The target is a conserved domain protein from the Terrabacteria group; the sequence shown may be one domain of it.

Target sequence: MMWVIRAGQNSGFYDKYLRTSRVYIPWDGYKFDLSSIKERADFRAVVEKEKKMDNRTSVSNWAGQLFTFTQEIQTGDYVLIPSKGSRNYCLAKITGAYSFDEKEPDKLYHSRPIEILLKDIPRDIFSQSVIYSLGAFRTIFRAKHEDEIMNTIKKWKEAHR
Starting binder sequence: DPFYDYLYNDKADVARFLRRLRQMEEDDGFDDLVFYAQADDDEMSPADRRNLRALFRAYRATGDDSDLLELFIP

In silico complex, binder last:
């Protein structure tokens, strides 16, 4: 599986993710451990209380992303981390389980460890269909076209030895 | 369409998206709004769809995007 995890508004946490070798949920709130919540429906209740939202579609959207980060992503999965301003991606691999740290700076309480595999991958090497699929209104989502993405990165890396 | 290449869930990007929808025919703009508001695995209920259309109509009339922005910004 391959995922996209954005580093907050305008990729504001990108340098931190790379420096700490961790990906985070870059949202304010949710200052409690989510590891015991196993069901998507229970995440809906969490979001409803935290954000005071009435729109069920919006609640389902955010709940699904919390569920994905905490329960669906597995060790060994790939992550693309965009740098919006640089128009680049970092390719990483998830190396461990979700953890919660209430003392983490910048309110980044929720994280998973990563191994950085390749930095500064230009956005422009990807096909238009890949580019569109990486442009969702989501913070945490599944990357479509994993095989094409990996093949394109391999070709680019070989050309830049 | 280059407009959609750079859409993140950042306030500026969502605001630009909403401004584009406001300039379209109402039904066309609303169809795009629904498409981008839905979760991948969940279709919008008829009640939620009616509520969203009311929010969109209010936005079209007033230009105040506050309620719609909250749907897209974590």

Every structure here is a computed model, and every change in binding is a prediction, not a laboratory measurement.

## Trial 1: Ile73Leu

Q: Does Ile73Leu in the binder reduce predicted binding to the target?

A: Yes, it is predicted to reduce it by a large margin. The parent, meaning the best design so far, remains the starting design. Binder Ile73 sits in the loop at the C-terminal end, only lightly touching target Lys51 and Trp62. With Leu73, the model no longer settles on a trustworthy docked arrangement. Both side chains are greasy and equal in size, differing only in shape, so these slight contacts don't explain so large a drop.

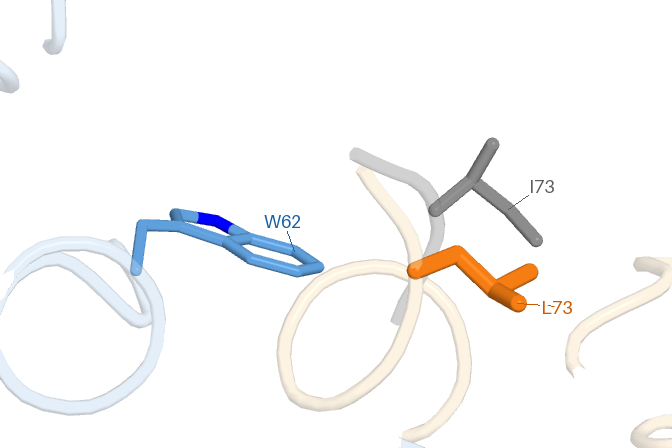
Close-up of Ile73Leu, with the old side chain in gray, the new one in orange and target residue Trp62 in blue. These views use one predicted model apiece and draw its polar contacts as dashes; a bond that most other predictions lack is treated as absent in the text.

## Trial 2: Glu70Gln

Q: What would you expect if Glu70Gln were applied to the binder and then tested against the target?

A: Expect stronger binding, according to the prediction. Gln70 joins the parent. Residue 70 lies in the binder's last helix, where Glu70 has only loose contact with target Met53, Ser58 and Trp62. Gln70 stays near Ser58 and Trp62, similar in size but without the negative charge. The clearer gains are elsewhere: binder Leu7 now packs against target Gly135 and Ala136 and pairs backbone to backbone with Ala136. How a swap at position 70 would bring that about isn't clear from the contacts.

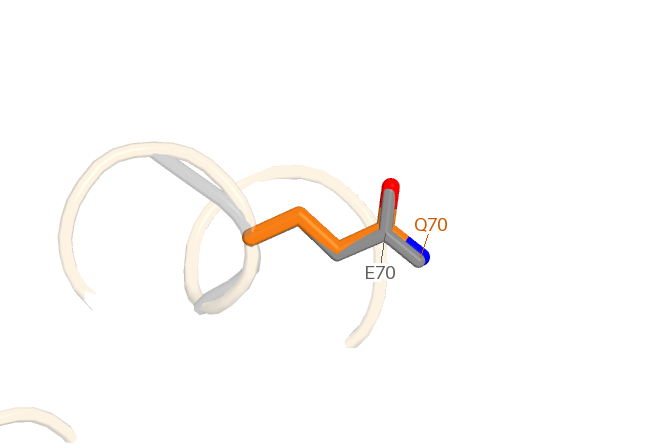
Close-up of Glu70Gln, with no target residue close enough to be drawn.

## Trial 3: Tyr8Leu and Phe72Gln

Q: Do Tyr8Leu and Phe72Gln together make the modelled binder–target association less stable?

A: Yes, the association is predicted to become far less stable, and the parent stays as it was. Tyr8, in the binder's N-terminal loop, lies against target Arg6 and Lys84. Phe72, in the last helix, packs on target Phe137. With both swaps in place, no reliable docked model emerges. One likely factor is that two aromatic side chains are lost at once, but the pair can't show which loss matters more.

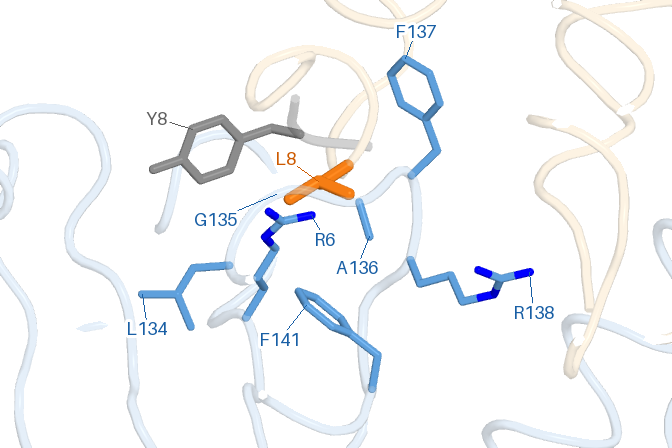
Close-up of Tyr8Leu, with the variant laid onto the earlier design's pose and target residues Arg6, Leu134, Gly135, Ala136, Phe137, Arg138 and Phe141 drawn.

## Trial 4: Leu7Ser and Ala37Tyr

Q: Is predicted binding to the target enhanced by the variant carrying Leu7Ser and Ala37Tyr?

A: No, it is predicted to be diminished, so neither swap is kept. In the parent, loop residue Leu7 packs on target Gly135, Ala136 and Phe137, and its backbone bonds to Arg6 and Ala136. Ser7 merely lies near Gln9, Asn10 and Lys84. Tyr37, in the second helix, does gain packing on target Asn61, where Ala37 made only slight contact. The whole pose shifts, and binder Asp1 forms a new salt bridge with target Arg123. Perhaps small, polar Ser7 can't replace leucine's greasy surface, though the swaps weren't separated.

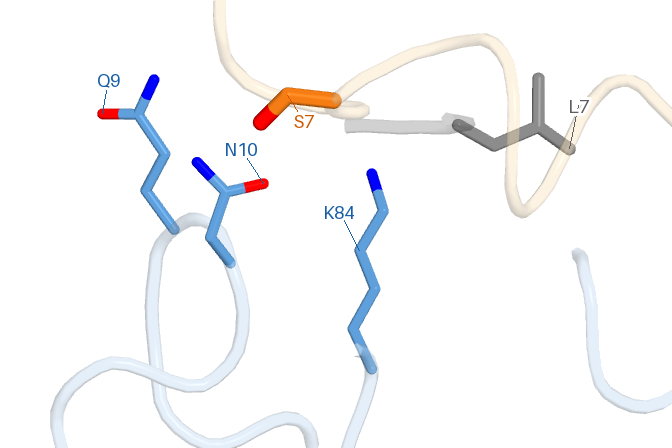
Close-up of Leu7Ser, with the old binder laid onto the new pose and target residues Gln9, Asn10 and Lys84 drawn.

## Trial 5: Asn9Leu

Q: Does Asn9Leu reduce predicted binding to the target?

A: Yes, the predicted reduction is large, and the parent keeps Asn9. This loop residue does several jobs: its backbone bonds to target Gln9, its side chain hydrogen-bonds to Thr139, and it packs on Phe137 and Arg138. With Leu9 the model finds no dependable placement. A plausible reason is that leucine's side chain can't hydrogen-bond, leaving Thr139 without its partner.

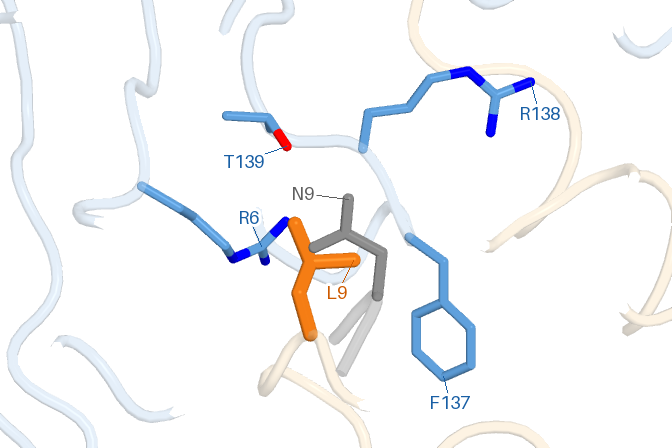
Close-up of Asn9Leu, with target residues Arg6, Phe137, Arg138 and Thr139 drawn.

## Trial 6: Phe72Asn

Q: What would you expect if Phe72Asn were applied to the binder and then tested against the target?

A: Expect much weaker binding, by the model's reckoning. The parent is unchanged. Phe72, in the last helix, packs on target Phe137, and with Asn72 the predicted complex loses its definition. Asparagine is smaller, polar and not aromatic, so it probably makes a poor neighbor for Phe137. This swap was made alone, so it shows that losing Phe72 can be costly without any change at Tyr8.

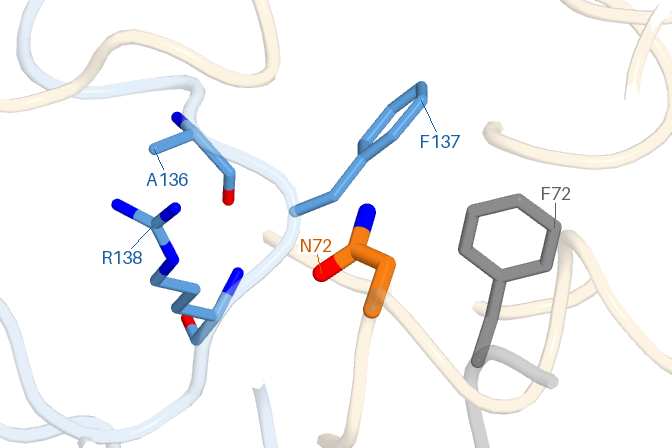
Close-up of Phe72Asn, with target residues Ala136, Phe137 and Arg138 drawn.

## Trial 7: Tyr36Glu and Asp48Leu

Q: Do Tyr36Glu and Asp48Leu together make the modelled association less stable?

A: Yes, much less stable, the prediction says, and neither swap is carried forward. Tyr36, in the second helix, packs on target Phe137. Asp48, in the third, only grazes target Arg56 and Thr57. The variant yields no docked model worth trusting. Replacing an aromatic ring beside Phe137 with a charged glutamate may be part of the problem, but Asp48Leu could also contribute.

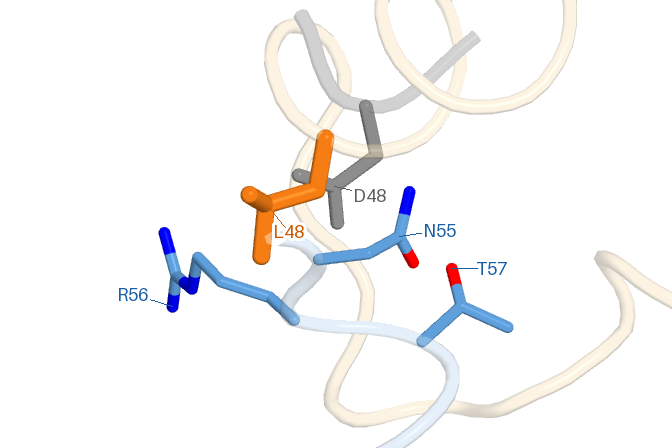
Close-up of Asp48Leu, with the variant laid onto the earlier design's pose and target residues Asn55, Arg56 and Thr57 drawn.

## Trial 8: Tyr6Asp

Q: Is predicted binding to the target enhanced by the Tyr6Asp variant?

A: No, it is predicted to be diminished, and Tyr6 stays in the parent. In the binder's N-terminal loop, Tyr6 both packs on target Arg87 and hydrogen-bonds to it. Asp6 forms a salt bridge with Arg87 instead, a sensible pairing of opposite charges. Yet neighboring Leu7 loses its backbone bonds to target Arg6 and Ala136 and its packing on Gly135. The new salt bridge apparently doesn't make up for the lost contacts.

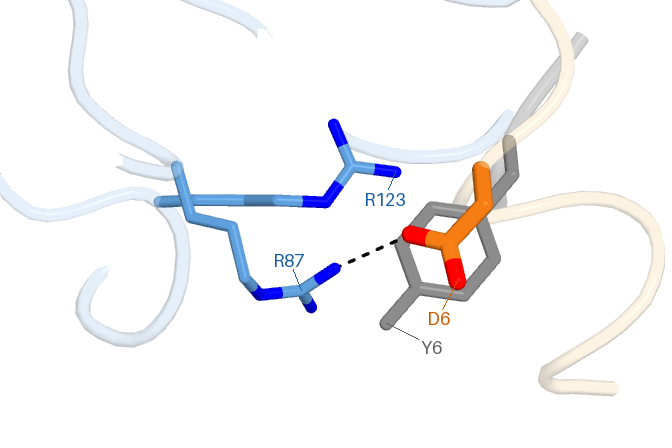
Close-up of Tyr6Asp, with target residues Arg87 and Arg123 drawn.

## Trial 9: Phe17Ala

Q: Does Phe17Ala reduce predicted binding to the target?

A: Yes, a reduction is predicted, and the parent keeps Phe17. This residue of the first helix packs on target Phe137. Ala17 still touches Phe137, but with a much smaller, non-aromatic side chain, which probably buries less greasy surface. There are gains elsewhere, including a backbone pairing between binder Tyr36 and target Phe137, but Leu7 loses its contacts with Ala136.

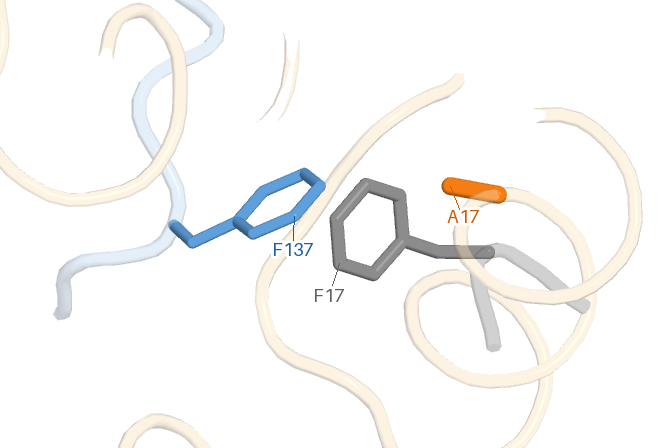
Close-up of Phe17Ala, with target residue Phe137 drawn.

## Trial 10: Asp10Leu

Q: What would you expect if Asp10Leu were applied to the binder and then tested against the target?

A: Expect far weaker binding, if the prediction holds. The parent is unchanged. Asp10, in the N-terminal loop, forms a salt bridge with target Lys84, and its side chain hydrogen-bonds to the backbone of target Asn10. Leu10 keeps only the packing on Gln9 and Asn10. The pose also shifts, giving binder Asp5 a salt bridge with target Arg87. The likeliest cause is that leucine has no charge to offer Lys84.

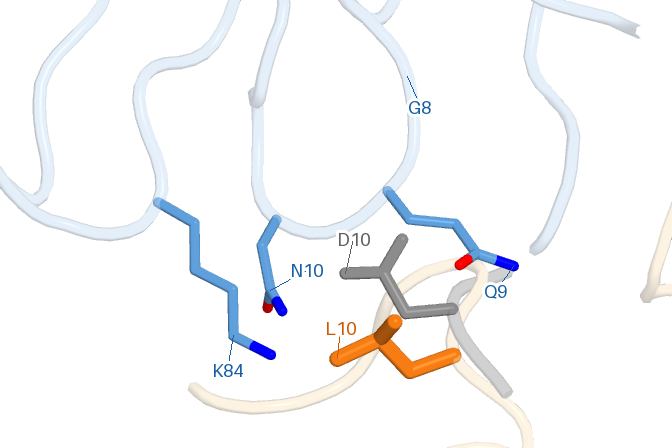
Close-up of Asp10Leu, with target residues Gly8, Gln9, Asn10 and Lys84 drawn.

## Trial 11: Gln38His

Q: Does Gln38His make the modelled association less stable?

A: Yes, it is predicted to become less stable, so Gln38 remains. At this position in the second helix, the binder's backbone bonds to target Arg138. His38 only comes near Arg138, and that bond is gone. Leu7 also loses its contacts with target Ala136, while binder Asn51 gains a hydrogen bond to Thr57. Because the lost bond involves the backbone, the side-chain chemistry alone doesn't explain the result.

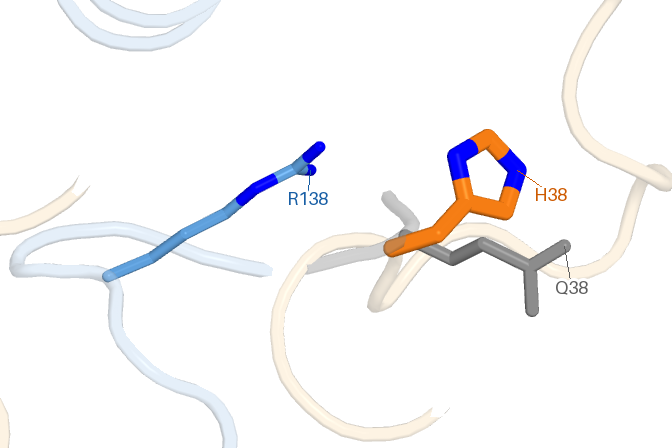
Close-up of Gln38His, with the old binder laid onto the new pose and target residue Arg138 drawn.

## Trial 12: Tyr8Phe and Asn9His

Q: Is predicted binding to the target enhanced by the variant carrying Tyr8Phe and Asn9His?

A: No, it is predicted to be greatly diminished, and the parent keeps both original residues. Tyr8 packs on target Arg6 and Lys84; Asn9 contacts Gln9, Phe137, Arg138 and Thr139. The variant gives no convincing docked model. Tyr8Phe removes just a hydroxyl, whereas Asn9His brings in a bulkier ring. The second may be the harder change to accommodate, but the pair leaves that open.

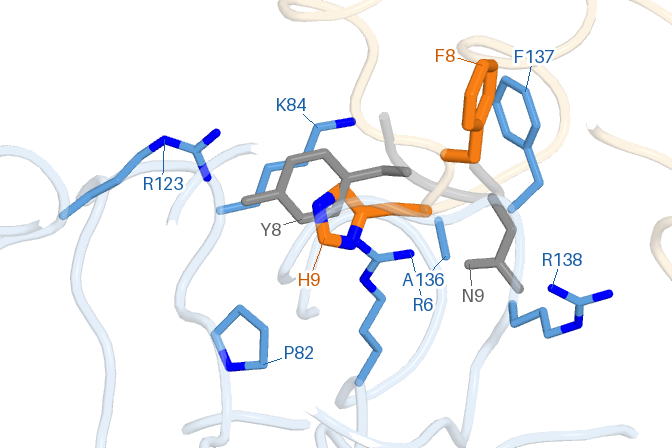
Close-up of Asn9His and Tyr8Phe, with the variant laid onto the earlier design's pose and target residues Arg6, Pro82, Lys84, Arg123, Ala136, Phe137 and Arg138 drawn.

## Trial 13: Tyr36Lys and Asn51Asp

Q: Do Tyr36Lys and Asn51Asp together reduce predicted binding to the target?

A: No, they are predicted to increase it. Both swaps join Gln70 in the parent. Tyr36 packs on target Phe137; Lys36 instead packs on Tyr132, and its side chain hydrogen-bonds to the backbone of Tyr132 and Gly135. Asp51, in the third helix, makes only slight contact with Thr57, much as Asn51 did with Asn55. The pose shifts, adding backbone pairings from binder Asp5 to target Tyr132 and from Ala37 to Phe137. Lysine's long, polar-tipped side chain probably helps, though Asn51Asp can't be ruled out as a contributor.

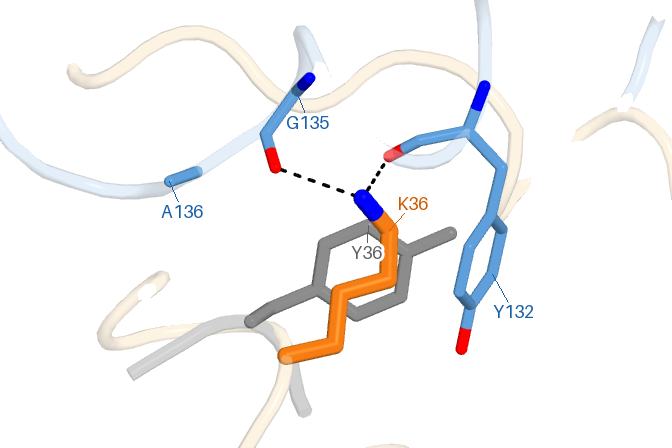
Close-up of Tyr36Lys, with the old binder laid onto the new pose and target residues Tyr132, Gly135 and Ala136 drawn.

## Trial 14: Asn9Leu and Asp40Pro

Q: What would you expect if Asn9Leu and Asp40Pro were applied to the new parent and then tested against the target?

A: Expect much weaker binding, as modelled. Neither swap is kept. Leu9 holds on to the backbone bond with target Gln9 and the packing on Phe137 and Arg138, but loses the hydrogen bond to Thr139. Pro40, in a loop, packs on target Ser133, Phe141 and Lys144, where Asp40 had no steady contact. The pose shifts, and Asp5 loses its backbone pairing with Tyr132. The missing Thr139 bond may weigh more than proline's new packing.

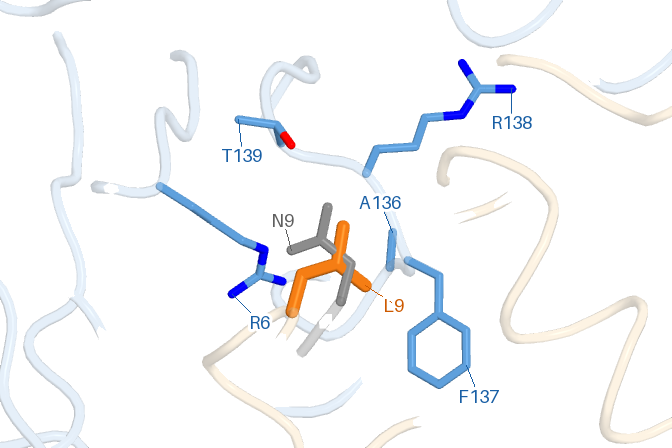
Close-up of Asn9Leu, with target residues Arg6, Ala136, Phe137, Arg138 and Thr139 drawn.

## Trial 15: Asn9Leu in the current parent

Q: Does Asn9Leu, now without a second swap, make the modelled association less stable?

A: Yes, far less stable by prediction, and Asn9 stays. Leu9 still packs on target Phe137 and Arg138, but the bonds to Gln9 and Thr139 are both gone. So is the backbone pairing between binder Asp5 and target Tyr132. Greasy packing alone seems not to be enough here. Since this swap stands alone, the loss of Asn9 is sufficient for a large predicted drop, whatever Asp40Pro does.

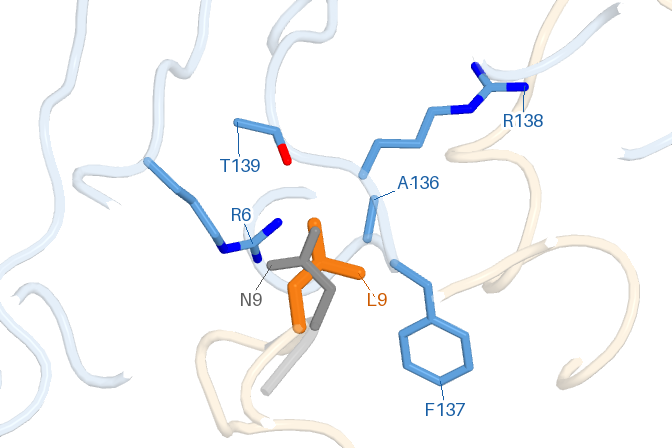
Close-up of Asn9Leu, with target residues Arg6, Ala136, Phe137, Arg138 and Thr139 drawn.

## Trial 16: Leu71Gln

Q: Is predicted binding to the target enhanced by the Leu71Gln variant?

A: No, it is predicted to be greatly diminished, and the parent is unchanged. Leu71, in the last helix, packs on target Thr57, Ser58 and Asn61, while its backbone bonds to Ser58 and Asn61. With Gln71, the model can't place the binder with confidence. Glutamine is similar in length but polar, so it may give up some of the greasy packing that leucine provides.

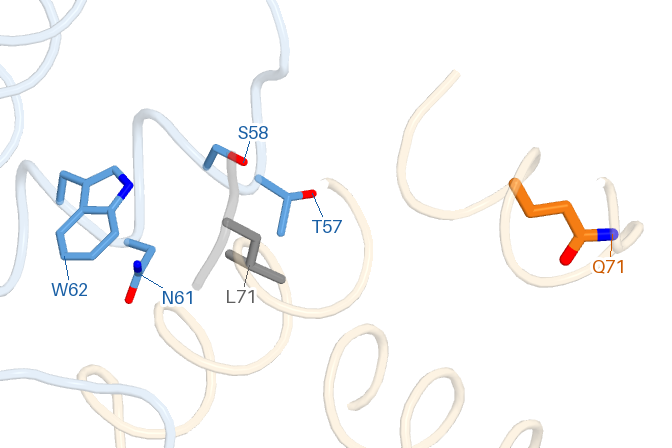
Close-up of Leu71Gln, with the variant laid onto the earlier design's pose and target residues Thr57, Ser58, Asn61 and Trp62 drawn.

## Trial 17: Asp10Asn

Q: Does Asp10Asn reduce predicted binding to the target?

A: Yes, and the predicted reduction is large, so Asp10 stays. Asn10 in the binder still hydrogen-bonds to Asn10 in the target, but the salt bridge with target Lys84 disappears, along with the packing on Gln9, Asn10 and Lys84. Asparagine nearly matches aspartate in size but is neutral, which suggests that the negative charge itself matters here.

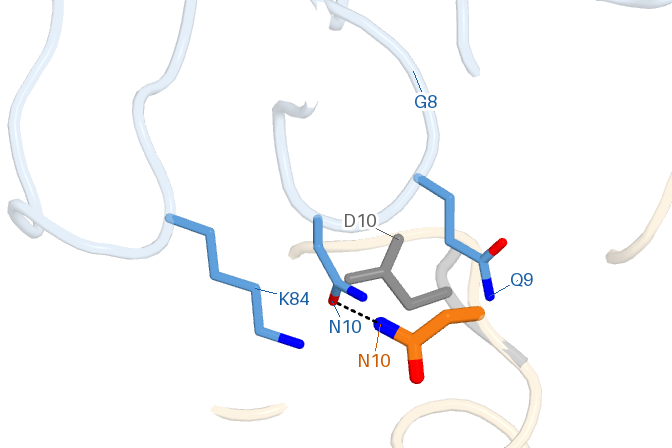
Close-up of Asp10Asn, with target residues Gly8, Gln9, Asn10 and Lys84 drawn.

## The overall best design

The best design is the parent from Trial 13, which differs from the start by Glu70Gln, Tyr36Lys and Asn51Asp. Its predicted binding is far stronger than the starting design's.

Final binder sequence: DPFYDYLYNDKADVARFLRRLRQMEEDDGFDDLVFKAQADDDEMSPADRRDLRALFRAYRATGDDSDLLQLFIP

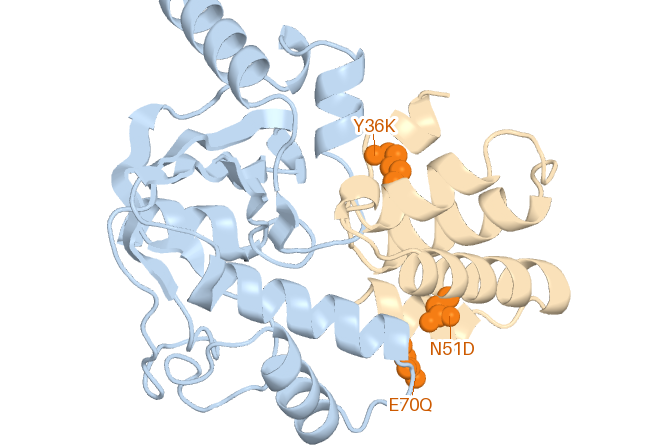
The whole final complex, with the target in pale blue, the binder in pale orange and the side chains that differ from the start as orange spheres.

## What this target wants from a binder

Q: Which binder positions carry the interface, what does each need, and what is best avoided?

A: The predictions favor a negative charge at position 10, facing target Lys84: neutral leucine and asparagine both cost a great deal. They favor asparagine at position 9, where leucine fails alone in two different parents.

Around target Phe137, they favor large aromatic side chains at positions 17 and 72. At 71, leucine is preferred to glutamine. Tyrosine at 6 does better than aspartate, even though aspartate gains a salt bridge. Leucine at 7 and tyrosine at 8 look worth keeping, but their swaps were tested only in pairs.

Position 36 seems to suit lysine, which reaches the backbone of Tyr132 and Gly135, though that gain came together with Asn51Asp. Glutamate there did badly, alongside Asp48Leu. Glutamine is favored at 70 and at 38, and isoleucine at 73, for reasons the contacts leave unclear.

What the predictions advise against is trading away the Lys84 salt bridge or the Thr139 hydrogen bond for greasy packing, and placing small or polar side chains where Phe17, Leu71 and Phe72 pack.